# Fitting a nanobody to a DUF2141 domain-containing protein

A surface built from strands and loops poses a mixed chemical problem. On this DUF2141 domain-containing protein, backbone groups, charges and nonpolar side chains lie close together, and a binder has to repay the cost of displacing water from whichever polar groups it covers.

Target sequence: MIVRPALLALMLAAGSAAAADLTVTVSDIRVQTGQLKIAVIGSAEGWDGKAKPAAVDAAPAAGTQATFRFADLPPGAYAVQVMHDENDNGKLDTNFVGMPIEGYGFSNNPPVMRKPTWDEARFELAADGATLVVHLR

Starting nanobody: EVQLVESGGGLVQPGGSLRLSCAASGFTFSNYAMSWVRQAPGKGLEWVATISNSGDKTDYVDSVKGRFTISRDNAKKSLYLQMNSLRAEDTAVYYCAKVTDFIGGDGSRGQGTLVTVSS

In silico complex, binder last:
Amino acid sequence: MIVRPALLALMLAAGSAAAADLTVTVSDIRVQTGQLKIAVIGSAEGWDGKAKPAAVDAAPAAGTQATFRFADLPPGAYAVQVMHDENDNGKLDTNFVGMPIEGYGFSNNPPVMRKPTWDEARFELAADGATLVVHLR
Amino acid sequence: EVQLVESGGGLVQPGGSLRLSCAASGFTFSNYAMSWVRQAPGKGLEWVATISNSGDKTDYVDSVKGRFTISRDNAKKSLYLQMNSLRAEDTAVYYCAKVTDFIGGDGSRGQGTLVTVSS
Repeated sequence: MIVRPALLALMLAAGSAAAADLTVTVSDIRVQTGQLKIAVIGSAEGWDGKAKPAAVDAAPAAGTQATFRFADLPPGAYAVQVMHDENDNGKLDTNFVGMPIEGYGFSNNPPVMRKPTWDEARFELAADGATLVVHLR
Repeated sequence: EVQLVESGGGLVQPGGSLRLSCAASGFTFSNYAMSWVRQAPGKGLEWVATISNSGDKTDYVDSVKGRFTISRDNAKKSLYLQMNSLRAEDTAVYYCAKVTDFIGGDGSRGQGTLVTVSS
């Protein structure tokens, strides 16, 4: 009888961590000055500012739309926050304390006049990726 | 623990050039946009330049546009600032910074590297 079990079948789950791609299109960019800043948040704690984002990107506001790509994210729950800092000095100050500076947007585009909750903004990023559109307001 | 180590500063004459480097560790470098910020003697922090995660998009403060070039090498976890046509008003300590929604803890930028532009 063959004594070698197919142990390799269980080792196929050996930490080839699924990596997922997230693409976010930011639309309704009303002025082409300043910067867009986008954060991909991986937890409710992160949404409340109590944990680090999973990713943060920034780009000039050069058109009426902008596309941001995030590679190698583990599958799971995320939420996206976008801010448009329309002044061109790009300060690293506390302008974001409780107030959007210019335009802003969130995943799922919740129709609220406040920062959405984690549950309102979160989506599931599957292993085959996700594509979102975030409308600035 | 995030570590950012700047280098390449020094004394240079007006019109000269310097290339700053920043070595990053302790975080997934390619997931973060990066910035250079500077602090002139007796002044607050001033944003200089930002580069996107992939390096395909950049932005600069108007006073350095056309003279400075920000770049990154994600394989080497390194950020760079090529500074050309230096002027006395560029004299400052230059810091490499990880972009967050706002300035996080002080550990999100390095110790800085001094650039002095003087004849």

Every structure and effect described here is computed, and none rests on a binding measurement. Residues are numbered sequentially along each chain, without an antibody numbering scheme. Each round modifies the baseline, the best design so far, and is judged against it.

## D to L at position 101

What follows from replacing this CDR3 acid with leucine?

The replacement is predicted to be strongly beneficial. The binder's D101 hydrogen-bonds to target Q81, whereas L101 nestles against target K37, I38, A39, Q81 and M83. Binder Y32 also gains contact with target A55. Leucine probably suits this largely nonpolar patch because it covers it without burying a charge. L101 enters the baseline.

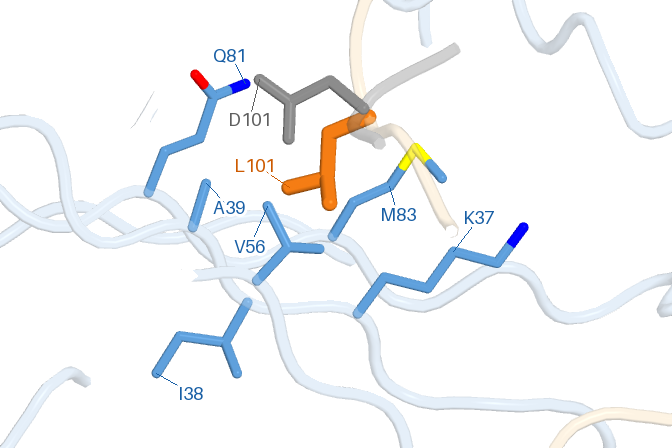
D (gray) to L (orange) at position 101, with target K37, I38, A39, Q81 and M83 in blue. Dashes in these pictures mark polar contacts in a single prediction; the text goes by what most predictions agree on, which may be fewer bonds.

## K to R at position 57, L to W at position 101

How does arginine in CDR2 combine with tryptophan in CDR3?

The pair is predicted to be strongly deleterious. Binder R57 stays against target A59 and adds a hydrogen bond to the backbone of target T67. W101 loses target I38, and binder Y32 loses target A55. Tryptophan may be too bulky for the patch, but the two effects cannot be separated.

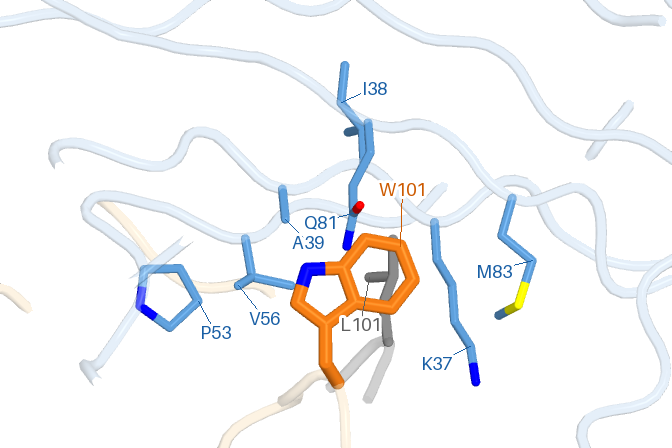
L to W at position 101, near target K37, I38, A39, Q81 and M83.

## Y to G at position 32

What happens when this CDR1 side chain is removed?

A strongly deleterious effect is predicted. Binder Y32 hydrogen-bonds to the backbone of target P53 and rests against A55 and V56, while the glycine variant cannot be placed reliably on the target. Losing the ring and loosening the loop may both contribute.

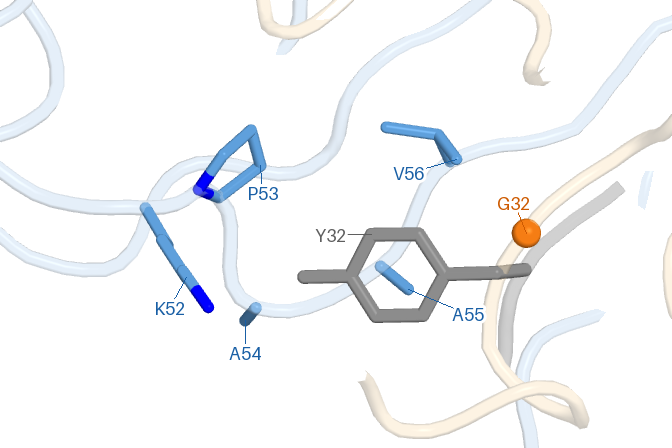
Y to G at position 32, beside target P53, A55 and V56.

## N to V at position 31

How does valine fare at the neighbouring CDR1 position?

It is predicted to be strongly deleterious, and no dependable binding arrangement emerges. In the baseline, binder N31 touches target A55 and shares a backbone hydrogen bond with target V56. Valine branches close to the main chain and may disturb that pairing.

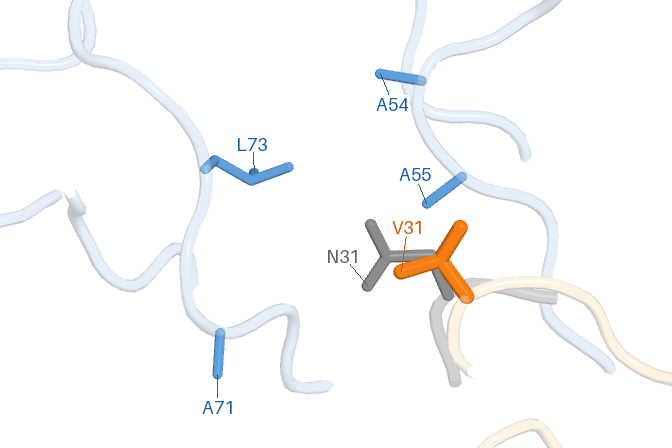
N to V at position 31, with target A54, A55, A71 and L73.

## N to S at position 53, I to F at position 103

What do a smaller CDR2 residue and an aromatic CDR3 residue do together?

They are predicted to be deleterious. Binder S53 keeps its backbone hydrogen bond to target D57 but trades packing there for another hydrogen bond. Binder residue 103 leaves target T94 for K115 and Q81, bonding to the latter through its backbone. Losses elsewhere may outweigh these gains: binder V37, D59 and F102 give up interactions with target L92, Q35 and Q81, respectively.

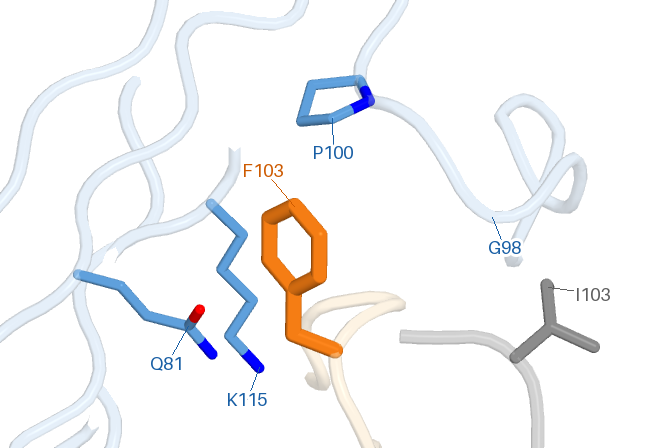
I to F at position 103, near target Q81 and K115, with the old binder laid onto the new pose.

## N to S at position 53

What does the serine do alone?

Alone, it is predicted to be strongly deleterious. Binder S53 again swaps packing against target D57 for a hydrogen bond, while binder Y32 loses target A55 and binder D59 loses its bond to target Q35. Packing seems to matter more here than an extra polar link. The milder result of the previous round suggests that F103 partly offsets the serine.

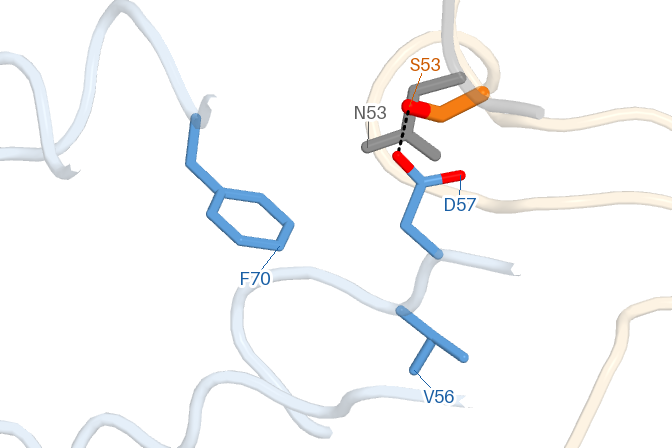
N to S at position 53, with target V56, D57 and F70.

## K to R at position 57, D to Y at position 59

How does the design respond to this pair of CDR2 replacements?

The prediction is strongly deleterious. Binder R57 forms a salt bridge with target D57, and Y59 lies against target A59 and P60, giving up the hydrogen bond to Q35. The nanobody also shifts: its N31 and Y32 lose target A55, and Y32 touches target P53 without bonding to it. The new salt bridge apparently cannot make up for the disturbed interface.

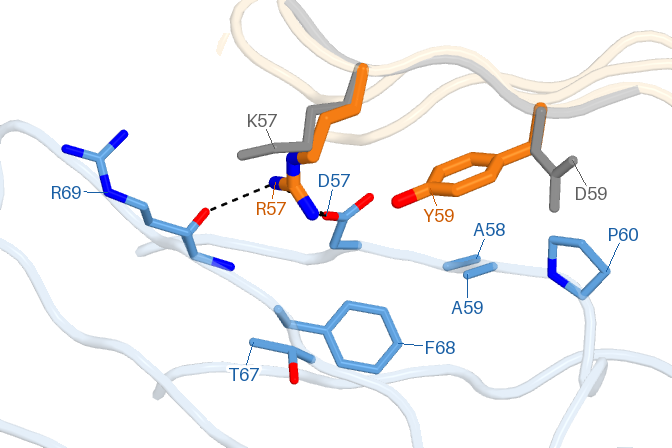
K to R at position 57 and D to Y at position 59, near target D57, A59 and P60, with the old binder laid onto the new pose.

## L to F at position 101

How does an aromatic ring compare with leucine here?

Phenylalanine is predicted to be deleterious. It keeps leucine's partners and adds target V82. However, binder Y32 and V99 lose target A55 and V56, respectively, and the framework's W47 loses its backbone bond to target G90. The larger ring seems to fit at the expense of other contacts.

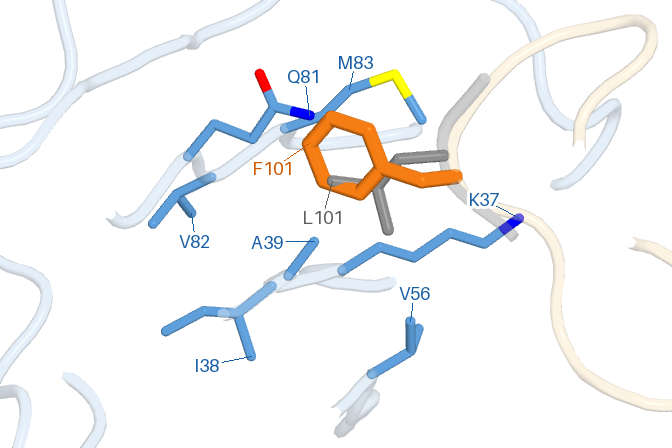
L to F at position 101, among target K37, A39, Q81, V82 and M83.

## Y to R at position 32, V to I at position 99

What comes of adding a charge in CDR1 and a carbon in CDR3?

This combination is predicted to be strongly deleterious. Binder R32 and I99 each retain only target V56, losing P53 and A55 in one case and K37 in the other. The nanobody moves, breaking hydrogen bonds to target G90 and Q35. This fits a role for the tyrosine, although isoleucine may share the blame.

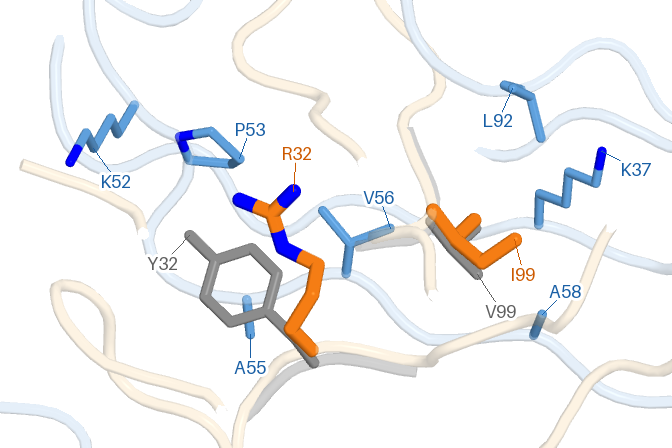
Y to R at position 32 and V to I at position 99, with target K37, P53, A55 and V56.

## F to E at position 102

What is the effect of exchanging this CDR3 ring for an acid?

The exchange is predicted to be beneficial. Binder F102 leans on target Q81, whereas E102 only grazes target G49. Binder Y32 also loses target A55, and binder W47 its backbone bond to target G90. The contacts do not explain the gain, though glutamate may be more comfortable facing water. E102 joins L101 in the baseline.

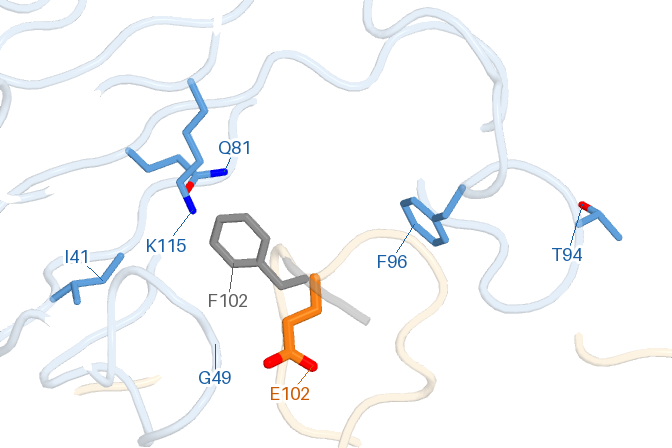
F to E at position 102, near target G49, Q81 and K115.

## N to L at position 53, D to S at position 59

How do leucine and serine perform together in CDR2?

A beneficial effect is predicted. Binder L53 preserves the backbone bond and packing with target D57 and also reaches target F70. S59 touches target Q35 without the former hydrogen bond and loses P60. Binder W47 leaves target N89, and binder K98 no longer sits near the like-charged target K52. Added nonpolar contact and reduced repulsion are plausible causes, but neither replacement can be credited alone. Both enter the baseline.

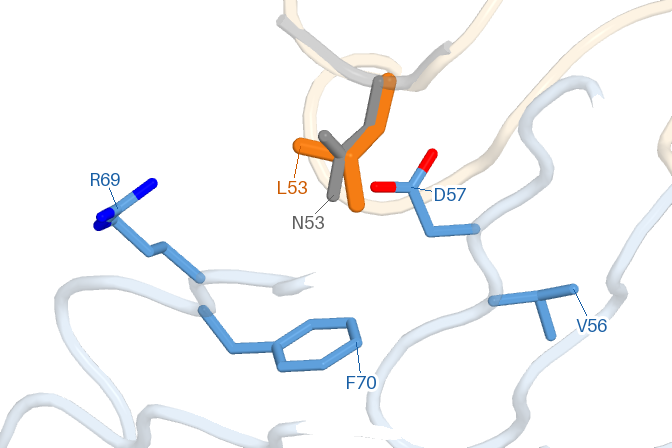
N to L at position 53, beside target D57, R69 and F70.

## S to P at position 59, G to S at position 104

What happens with less flexible residues in both CDR2 and CDR3?

The result is predicted to be deleterious. Binder P59 keeps target Q35 and adds P60, while position 104 has no lasting contact before or after. Binder T50 gains a hydrogen bond to target Q35, and binder R109 a salt bridge to target D93. These gains leave the outcome unexplained; backbone strain is one possibility.

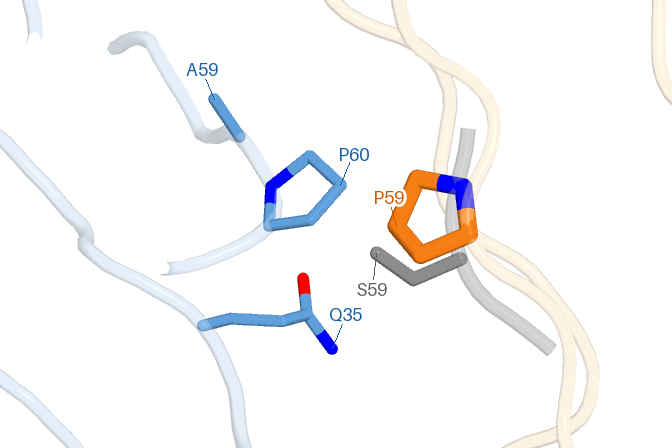
S to P at position 59, with target Q35, A59 and P60.

## L to N at position 53, L to D at position 101

What if both leucines revert to their starting residues?

Reverting them is predicted to be deleterious. Binder N53 loses target F70, and D101 retains only target A39. Binder T100 gains a backbone hydrogen bond to target K37, but binder K98 again approaches target K52. Lost nonpolar packing is a likely cause, in keeping with the first round.

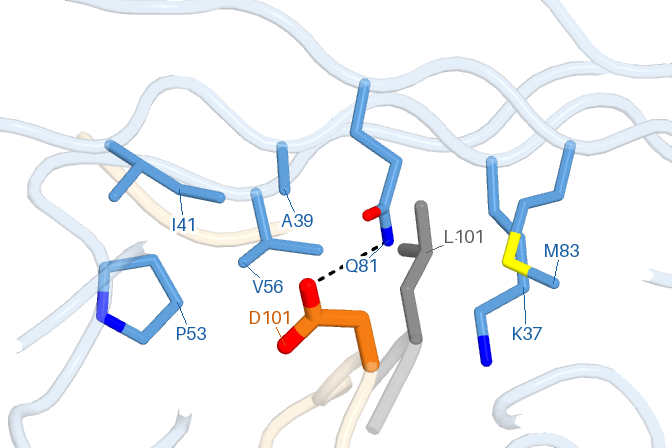
L to D at position 101, near target K37, A39, Q81 and M83.

## A to F at position 33, L to F at position 101

How does the nanobody fare with phenylalanine added to both CDR1 and CDR3?

The pair is predicted to be strongly deleterious, leaving no trustworthy model of the complex. In the baseline, binder A33 pairs its backbone with target V56 and sits against D57 and A58. Since F101 alone does less harm on an earlier baseline, crowding at position 33 probably adds to the damage.

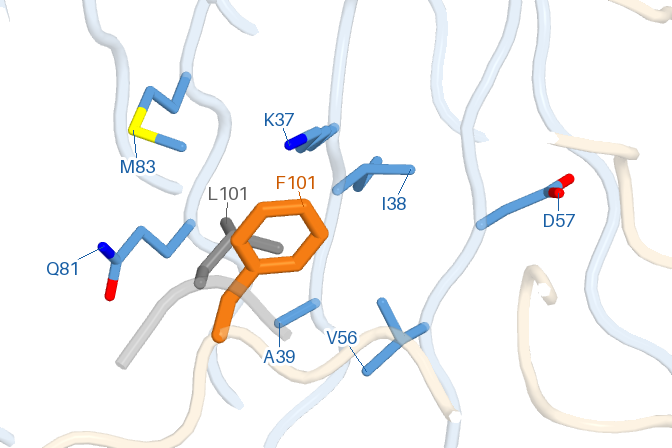
L to F at position 101, near target K37, A39, Q81 and M83, with the variant laid onto the earlier pose.

## L to D at position 53, T to E at position 100

What do acids at these CDR2 and CDR3 positions bring?

They are predicted to be strongly deleterious, and the variant's placement is uncertain. In the baseline, binder L53 lies against target D57 and F70, while binder T100 only brushes target K37. An aspartate at 53 could repel target D57, though the glutamate's share is unknown.

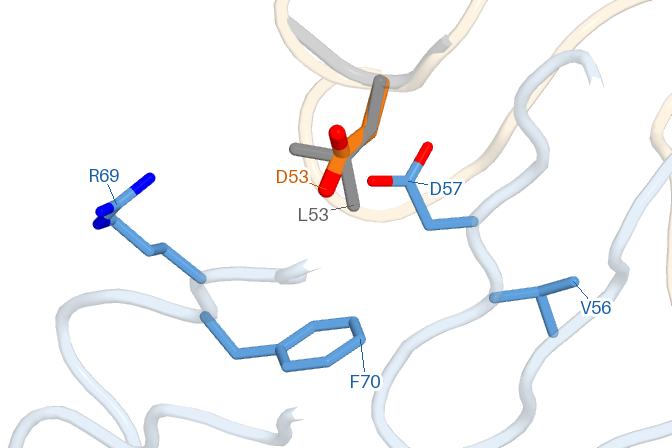
L to D at position 53, near target D57 and F70, with the variant laid onto the earlier pose.

## N to D at position 31, Y to W at position 32

How does CDR1 respond to an acid and a larger ring?

The change is predicted to be neutral, so the baseline stands. Binder D31 keeps target A55 and the backbone pairing with V56, and W32 covers target P53 and V56. Hydrogen bonds to the target backbone at A54 and P53 disappear, while binder T50 gains one to target Q35 and binder I103 meets target I101. Similar shape at 31 and a ring at 32 may be enough to preserve the fit.

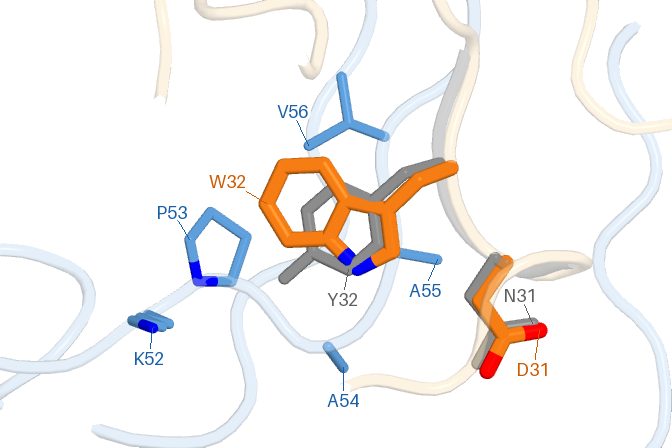
N to D at position 31 and Y to W at position 32, along target P53, A54, A55 and V56.

## I to P at position 103

What does proline do in this part of CDR3?

Its effect is predicted to be neutral, and it is not carried forward. Binder I103 rests on target F96 and V97, whereas P103 makes no persistent contact. That packing against a target loop appears to contribute little.

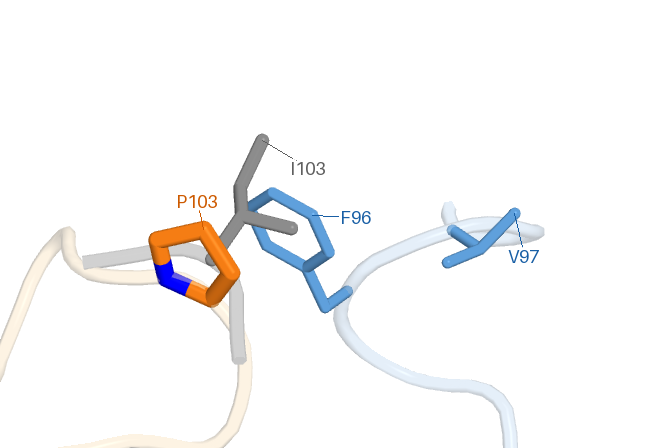
I to P at position 103, with target F96 and V97.

## F to Q at position 27

What results from putting an amide in place of this CDR1 ring?

A neutral outcome is predicted, leaving the baseline unchanged. Binder F27 scarcely reaches target K52, and Q27 has no stable partner on the target, as might be expected at the edge of an interface.

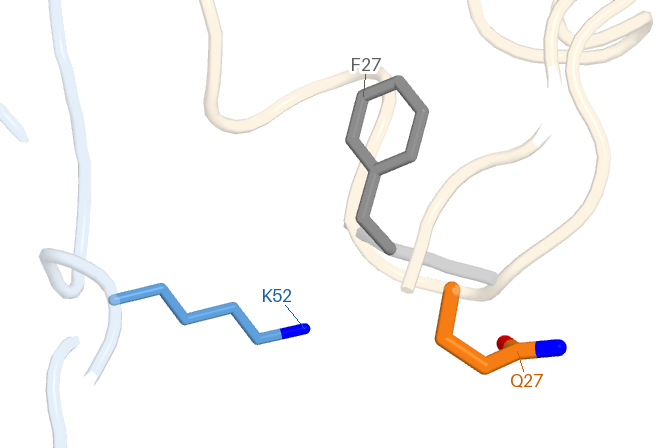
F to Q at position 27, beside target K52.

## The resulting design and what the target wants

The best design overall carries N to L at position 53, D to S at position 59, D to L at position 101 and F to E at position 102. Together these are predicted to be strongly beneficial relative to the start, and the interface is modelled with confidence.

Final sequence: EVQLVESGGGLVQPGGSLRLSCAASGFTFSNYAMSWVRQAPGKGLEWVATISLSGDKTSYVDSVKGRFTISRDNAKKSLYLQMNSLRAEDTAVYYCAKVTLEIGGDGSRGQGTLVTVSS

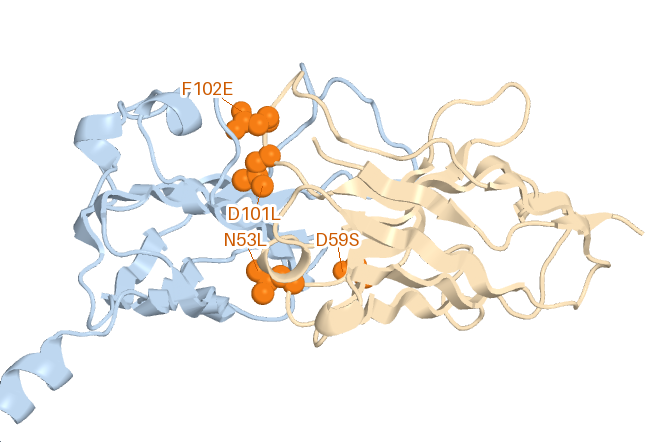
The whole final complex, with the target pale blue, the binder pale orange and side chains that differ from the start as orange spheres.

The predictions favor a CDR1 that lies closely along the target strand around V56, held by backbone hydrogen bonds from binder positions 31 and 33. That suggests asparagine or a similar shape at 31, an aromatic ring at 32 and a small residue at 33. Valine at 31 and glycine at 32 are strongly disfavored.

In CDR3, they favor leucine at 101 against the target patch around A39 and M83, ahead of both aspartate and phenylalanine. Glutamate is preferred to phenylalanine at 102. Binder position 103 appears tolerant, as does 27 in CDR1.

In CDR2, the favored combination is leucine at 53, reaching target F70, with serine at 59. Serine at 53 is best avoided. Aspartate at 53 and arginine at 57 are suspect, though each appears only alongside another replacement. Binder framework residues V37, L45, E46 and W47 complete the modelled interface at the target loop around G90 and L92. Throughout, the predictions favor side chains that fit while keeping CDR1 seated, and an added hydrogen bond or salt bridge is no assurance of a better design.